# Mutations of a minibinder against a cyanobacterial phosphohydrolase

The binder covered a mostly helical surface of a phosphohydrolase from Cyanophyceae, where exposed aromatic and aliphatic side chains were bordered by polar, largely acidic ones. All structures and binding outcomes described here were computed, and none was measured.

Target sequence: MFETVEDAIALLESLSAPAQLVQHHRLVAEAALELVKQLHHLFPEFAFNRQLVLVGAALHDVGKIQHKNEISGSGNHHERDGEKLLLSLDLLPEIARFCRTHAQWHSIDATTEDWLVALADTLWKGCRKQELEAKIIDAIAKQTGKDFWDVFIAADSLFEAIADCGQERLSRSLL

Starting binder, a 69-residue miniprotein: MKKKKKKNKKLFKRYLRALKFIRENFGNAEELEKLLKKAKKNEFSDEIKEELYKAFEEAVEEMKKEKKK

Co-folded model of the target and the binder:
Amino acid sequence: MFETVEDAIALLESLSAPAQLVQHHRLVAEAALELVKQLHHLFPEFAFNRQLVLVGAALHDVGKIQHKNEISGSGNHHERDGEKLLLSLDLLPEIARFCRTHAQWHSIDATTEDWLVALADTLWKGCRKQELEAKIIDAIAKQTGKDFWDVFIAADSLFEAIADCGQERLSRSLL
Amino acid sequence: MKKKKKKNKKLFKRYLRALKFIRENFGNAEELEKLLKKAKKNEFSDEIKEELYKAFEEAVEEMKKEKKK
Repeated sequence: MFETVEDAIALLESLSAPAQLVQHHRLVAEAALELVKQLHHLFPEFAFNRQLVLVGAALHDVGKIQHKNEISGSGNHHERDGEKLLLSLDLLPEIARFCRTHAQWHSIDATTEDWLVALADTLWKGCRKQELEAKIIDAIAKQTGKDFWDVFIAADSLFEAIADCGQERLSRSLL
Repeated sequence: MKKKKKKNKKLFKRYLRALKFIRENFGNAEELEKLLKKAKKNEFSDEIKEELYKAFEEAVEEMKKEKKK
């Protein structure tokens, strides 16, 4: 049903999302794509649902259609209401949940995909979150059997490379 | 020449970030020794080596202070 970033963007457009919000999702999804590609390249044994991460990144803030003051301002009403919106449109629960769970990455119930969506939503604009990155690094090391510090150094290089493009992405978001 | 100097500074900062992680999460010398051993394999300039080793020694001293709380 929903398989691609382009399907997610088409949905946002069909809901009359403001152009700034659509562009936000494109840019977060762009960072997510680079993240999942490079994670696969560096750590092929690290298992996660690539497609779920990409679609989740492309939809995570859809609830801001109903809470436009939260597009550039503070607030979290879009999280619960975005999940409700997507469920009302018959999207799978495992997709709709990202609207809420990308902000709840500390939760004991958070998945690897939740962490990766949250990280893309941080790195796309040039920001780093060491605690979140450490959870991902620990998961990689445990799943691959690789030394934690070898993973840390390689993953830190990847995260920095994505974050280094943040100013360029932000310049495209001001349309 | 400028590219190698910039690359060395980025790698140095990664080791500082890893060291900060040890100080905040593990609090033991074993992980610090593993990280130091890996850092020594890099071809840093003498200036960067001195700053890196100083940072490691400071982390060891802080760990000793925490044990005496």

In the starting model, the binder's first helix laid Ala18 and Phe21 against target Trp149 and Phe152, while Arg14 and Arg17 formed salt bridges with target Asp156. Its second helix also reached Trp149. Each trial mutated the working design, the best sequence up to that point.

## Valine at 18 and phenylalanine at 31

The binder received valine in place of Ala18 and phenylalanine in place of Glu31, and its predicted grip loosened greatly. Ala18 had rested against target Trp149 and Phe152, and Glu31, on the second helix, had hydrogen-bonded to Trp149. The variant could not be placed reliably, and neither mutation could be blamed individually.

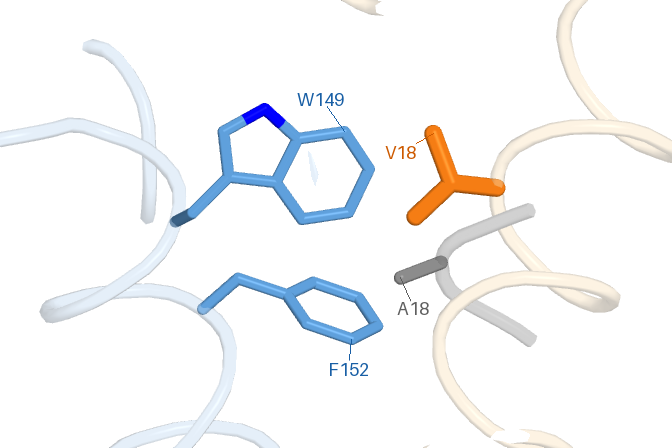
Valine in place of Ala18 near target Trp149 and Phe152, with the old side chain gray, the new one orange and target residues blue. In every panel, a dashed line is a polar contact in that particular model; some don't hold up in repeat predictions, and the text doesn't count them.

## Asparagine at 24 and glutamate at 25

With asparagine in place of Glu24 and glutamate in place of Asn25, predicted binding rose, and both were carried forward. Neither original residue had steadily touched the target; now Asn24 grazed target Gln130, while Glu25 remained free. Binder Arg14 gained contact with target Glu160 and a hydrogen bond to the Asp156 backbone, but approached the like-charged Arg128. The benefit may therefore have been indirect.

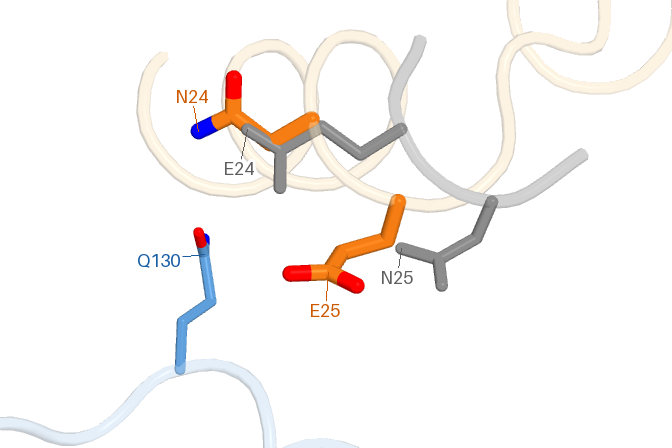
Asparagine in place of Glu24 and glutamate in place of Asn25, with target Gln130.

## Methionine at 21

Benchmarked against the working design, the variant with methionine in place of Phe21 ranked higher for predicted binding, and replaced it. Methionine kept the ring's contacts with target Gln130, Ala134, Phe148 and Phe152, lost Trp149, and reached Glu133 and Ile137. Its flexible chain probably fitted between the target's helices better. Binder Leu11 and Tyr15 meanwhile settled against Trp149.

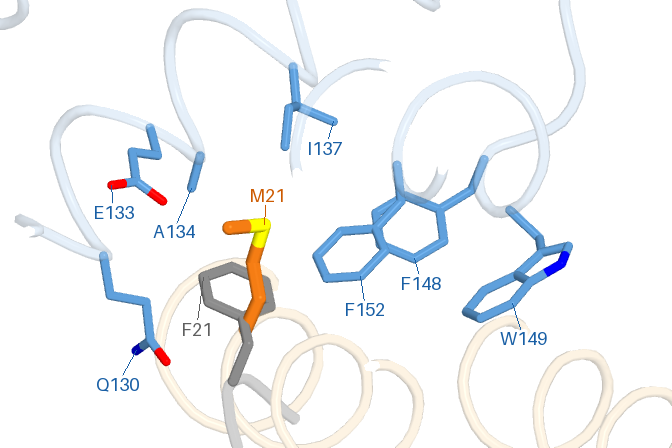
Methionine in place of Phe21 among target Ala134, Ile137, Phe148 and Phe152.

## Glycine at 18

Glycine in place of Ala18 gave weaker predicted binding than the working design. The alanine methyl had nestled against target Phe148, Trp149 and Phe152, whereas glycine only brushed the latter pair. Removing the methyl probably left a gap and made the helix less stable.

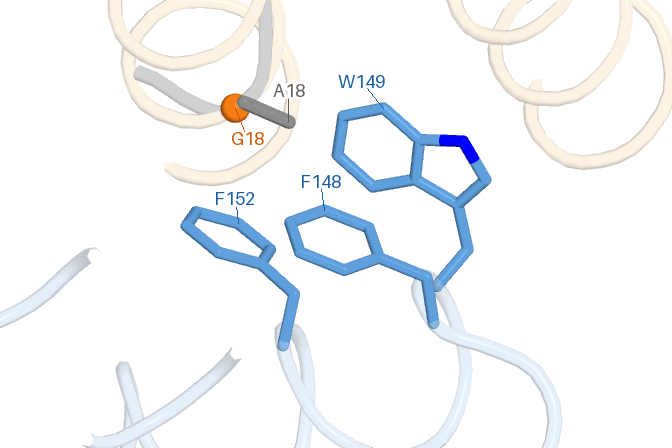
Glycine in place of Ala18 beside target Phe148, Trp149 and Phe152.

## Lysine at 14

The sequence containing lysine in place of Arg14 was predicted to bind more tightly and became the working design. Lysine preserved the salt bridges to target Asp156 and Glu160, exchanging a hydrogen bond with Ser157 for contact with Ile153. Binder Arg17 also gained contact with target Phe152. The slimmer cation may have better suited this boundary between hydrophobic and acidic surface.

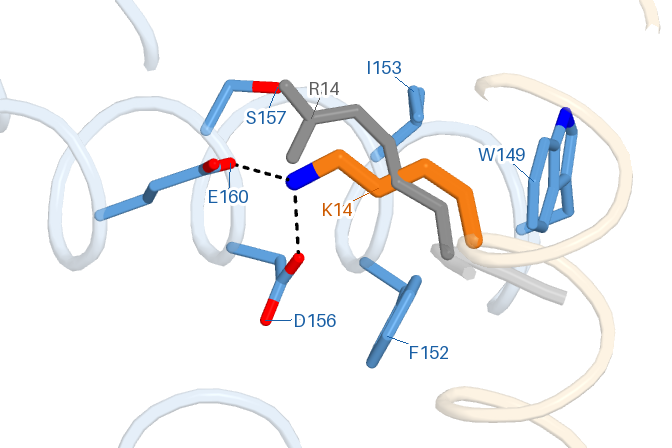
Lysine in place of Arg14 near target Ile153, Asp156, Ser157 and Glu160.

## Tyrosine at 24 and 31

The binder was given tyrosine in place of both Asn24 and Glu31, and its modelled grip slackened sharply. Position 24 moved from a glancing contact with target Gln130 to lie against Glu131, while Tyr31 met Phe148 as the glutamate by then did. These modest changes did not explain the loss.

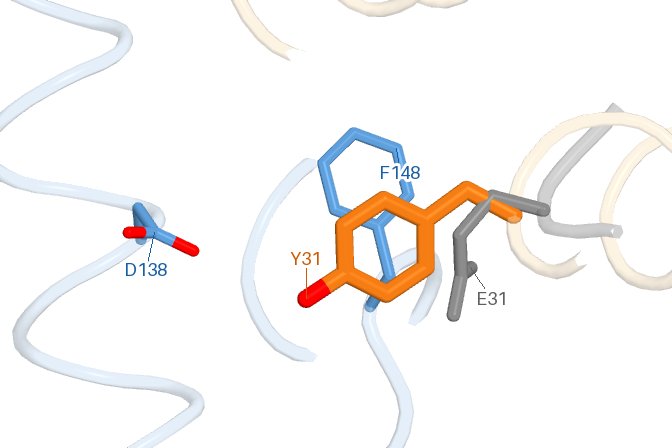
Tyrosine in place of Glu31 near target Asp138 and Phe148.

## Methionine at 18

With methionine in place of Ala18, predicted binding fell steeply. The longer side chain reached target Ile153 but lost Phe148. Binder Leu11 and Tyr15 left target Trp149, which met Met21, Ile22 and Phe26 instead, and Lys14 lost its bridge to target Glu160. The added bulk apparently shifted the helix.

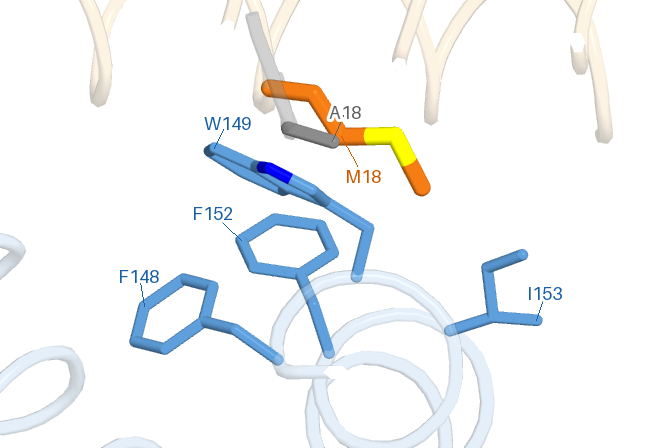
Methionine in place of Ala18 among target Phe148, Trp149, Phe152 and Ile153.

## Tyrosine at 24

Compared with the working design, the variant with only tyrosine in place of Asn24 ranked far lower for predicted binding. The light touch on target Gln130 vanished, as did the contacts of binder Leu11 and Tyr15 with Trp149 and of Lys14 with Glu160. This mutation alone could thus account for the double tyrosine result, although why a peripheral ring mattered so much was unclear.

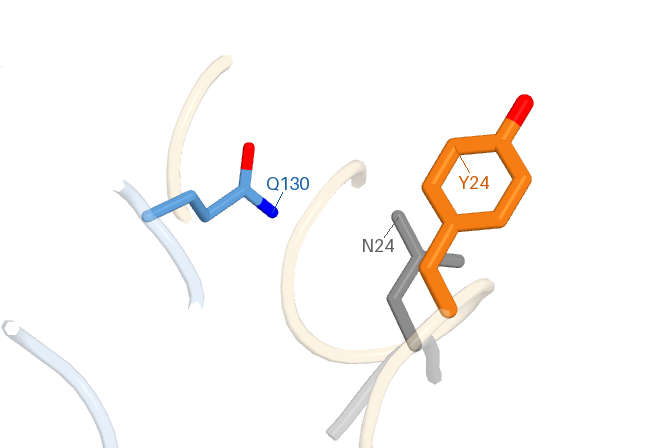
Tyrosine in place of Asn24 near target Gln130.

## Leucine at 26

Leucine in place of Phe26 was roughly equivalent to the working design in predicted binding, and was not adopted. It retained target Asp138 and Phe148 but lost Ala134, suggesting that a smaller hydrophobic group could serve at this end of the helix.

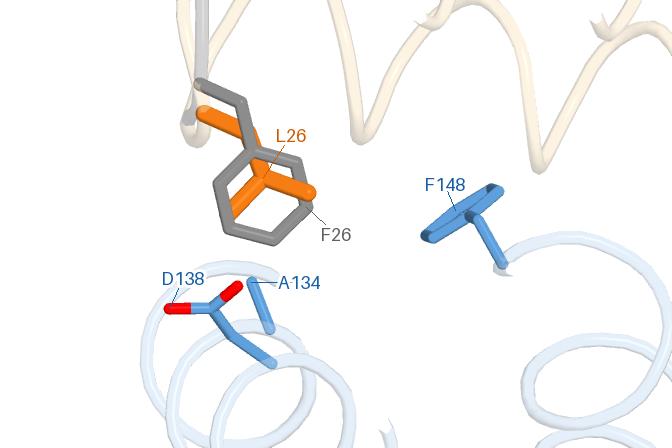
Leucine in place of Phe26 beside target Ala134, Asp138 and Phe148.

## Lysine at 17 and 25

The sequence containing lysine in place of both Arg17 and Glu25 was predicted to bind far more loosely. Lys17 preserved arginine's contact with target Phe152 and its bridge to Asp156. In the working design, Glu25 now hydrogen-bonded to target Gln130 and lay against Glu131 and Ala134; Lys25 lost all of this. That pointed to position 25, although the mutations were not separated.

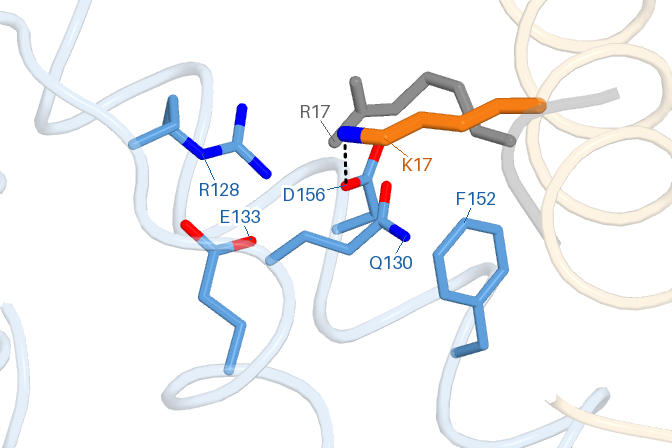
Lysine in place of Arg17 near target Arg128, Phe152 and Asp156.

## Leucine at 15

The binder was altered by leucine in place of Tyr15, which greatly loosened its predicted grip. Tyrosine had leaned on target Trp149, whereas leucine made no lasting contact. Binder Leu11 also left Trp149, and Lys14 lost target Ile153 and Glu160. The aromatic ring probably helped to seat this part of the helix.

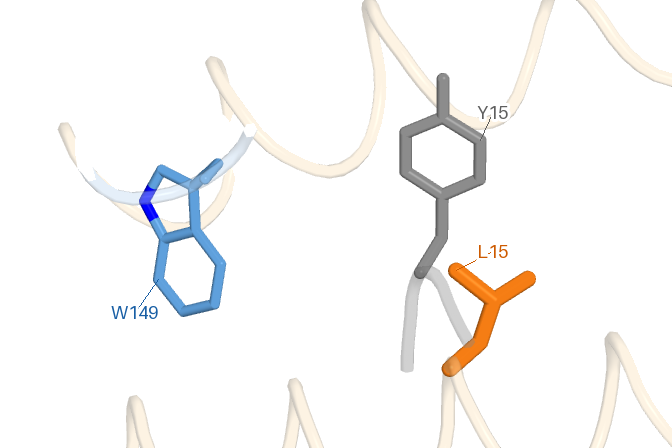
Leucine in place of Tyr15 near target Trp149.

## Glycine at 18 alongside Lys14

With glycine in place of Ala18, now in the Lys14 background, predicted binding went down. Glycine only skimmed target Phe148 and Phe152, and binder Arg17 lost Phe152 while gaining a bridge to Glu160. The new ion pair apparently did not compensate for the missing methyl.

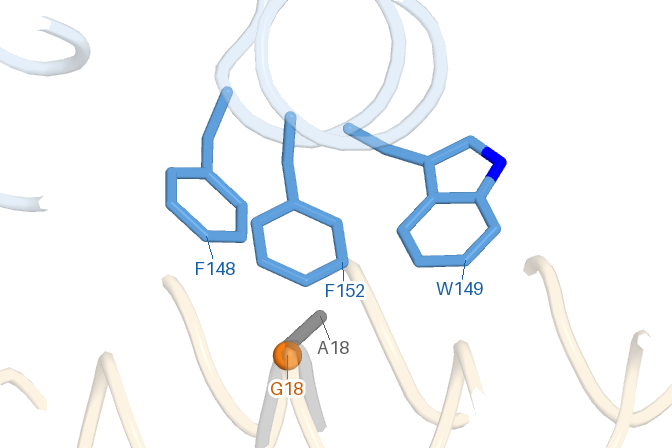
Glycine in place of Ala18 with target Phe148, Trp149 and Phe152.

## Tyrosine at 14 and arginine at 21

Set against the working design, the variant with tyrosine in place of Lys14 and arginine in place of Met21 ranked far lower for predicted binding. No dependable binding mode emerged. Tyrosine removed the charge that had paired with target Asp156 and Glu160, and arginine introduced one where methionine had met Ile137, Phe148 and Phe152. Either could have been responsible.

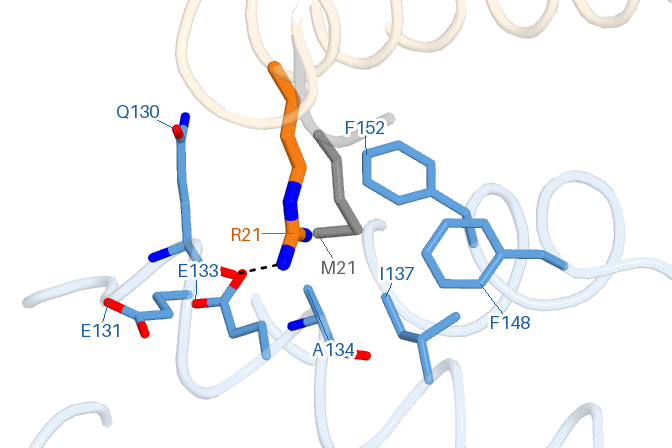
Arginine in place of Met21 near target Glu133, Ile137, Phe148 and Phe152.

## Tyrosine at 11 and leucine at 25

Tyrosine in place of Leu11, together with leucine in place of Glu25, gave much weaker predicted binding. Tyr11 scarcely reached target Trp149, against which leucine had rested. Leu25 still covered target Gln130, Glu131 and Ala134 but could not hydrogen-bond to Gln130. Relieving the like-charge pairing with Glu131 seemingly did not offset these losses.

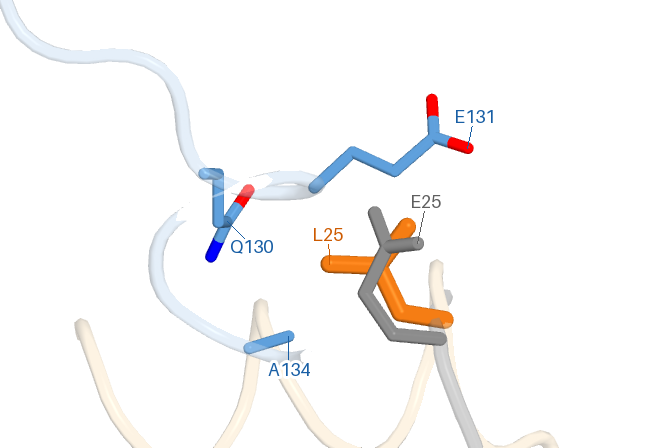
Leucine in place of Glu25 beside target Gln130, Glu131 and Ala134.

## Leucine at 22

The sequence containing leucine in place of Ile22 was predicted to bind about as tightly as the working design, which was retained. Both isomers touched target Phe148, so the branching of the side chain seemed to matter little.

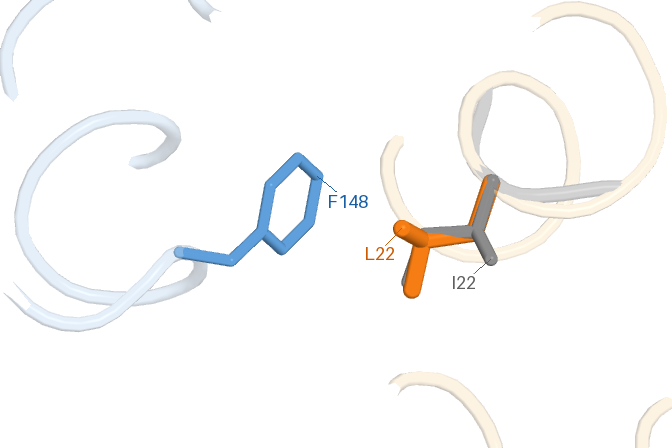
Leucine in place of Ile22 beside target Phe148.

## Leucine at 14 and isoleucine at 17

The binder received leucine in place of Lys14 and isoleucine in place of Arg17, and its predicted grip weakened drastically. The model gave no trustworthy arrangement of the complex. The original cations had formed salt bridges at target Asp156 and Glu160, and hydrophobic replacements presumably left those carboxylates without partners.

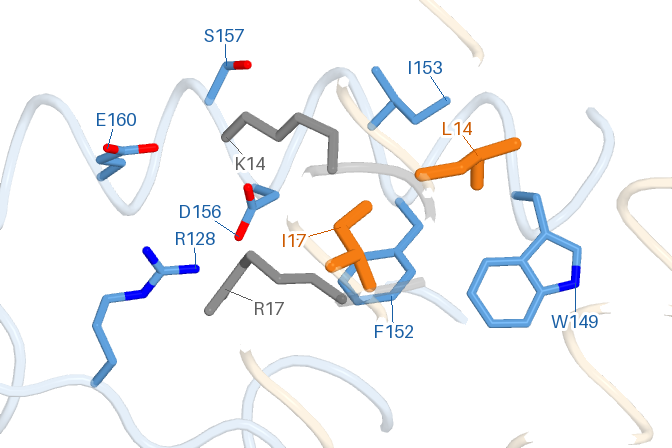
Leucine in place of Lys14 and isoleucine in place of Arg17 near target Phe152, Asp156 and Glu160.

## Isoleucine at 18

With isoleucine in place of Ala18, predicted binding dropped heavily, and the binder's position became uncertain. A bulky, beta-branched side chain probably could not fit where alanine had met target Phe148, Trp149 and Phe152.

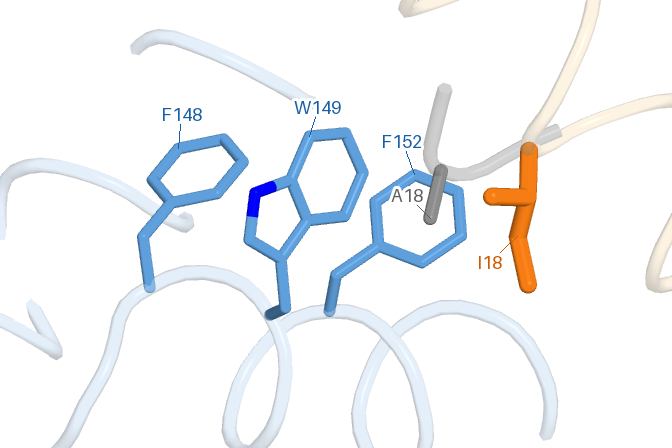
Isoleucine in place of Ala18 near target Phe148, Trp149 and Phe152.

## Leucine at 18

Benchmarked against the working design, the variant with leucine in place of Ala18 ranked far lower for predicted binding, with no credible placement on the target. Leucine favors helices and lacks beta-branching, so size was the likelier obstacle against the target's aromatic rings.

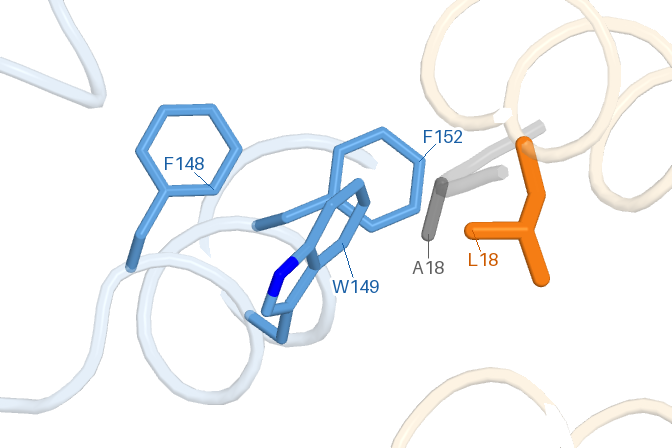
Leucine in place of Ala18 near target Phe148, Trp149 and Phe152.

## The final design and the target's preferences

The best design combined Lys14, Met21, Asn24 and Glu25. It was predicted to bind far better than the starting sequence, and its interface was modelled with confidence.

Final binder: MKKKKKKNKKLFKKYLRALKMIRNEFGNAEELEKLLKKAKKNEFSDEIKEELYKAFEEAVEEMKKEKKK

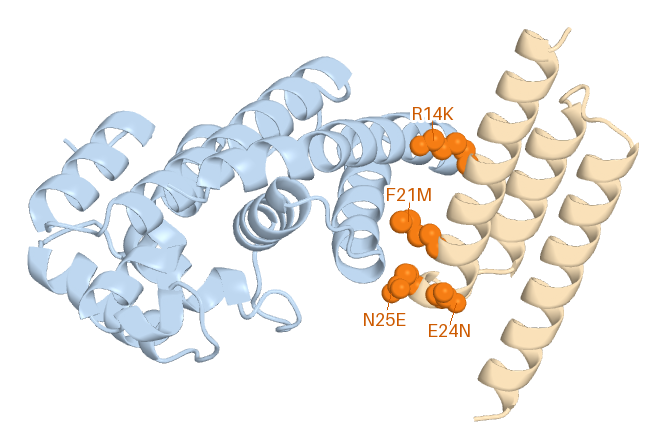
The whole final complex, with the target pale blue, the binder pale orange and the side chains that differ from the start as orange spheres.

The predictions favored a helix lying closely against target Phe148, Trp149 and Phe152. Binder position 18 called for alanine, since glycine did worse and every larger residue tried did far worse. Methionine was preferred to phenylalanine at 21, where it reached target Ile137. Tyrosine was preferred to leucine at 15, where it met Trp149 along with binder Leu11 and the second helix's Leu35 and Lys38. Positions 22 and 26, beside target Phe148, tolerated leucine.

Around this core, the predictions favored cations at binder positions 14 and 17 facing target Asp156 and Glu160, with lysine preferred at 14. They also favored asparagine at 24 and glutamate at 25, near target Gln130. The evidence for Leu11, Arg17 and Glu25 came only from paired mutations. The changes to avoid were added bulk at 18, tyrosine at 24, loss of the ring at 15, and removal of both positive charges facing the target's acidic edge.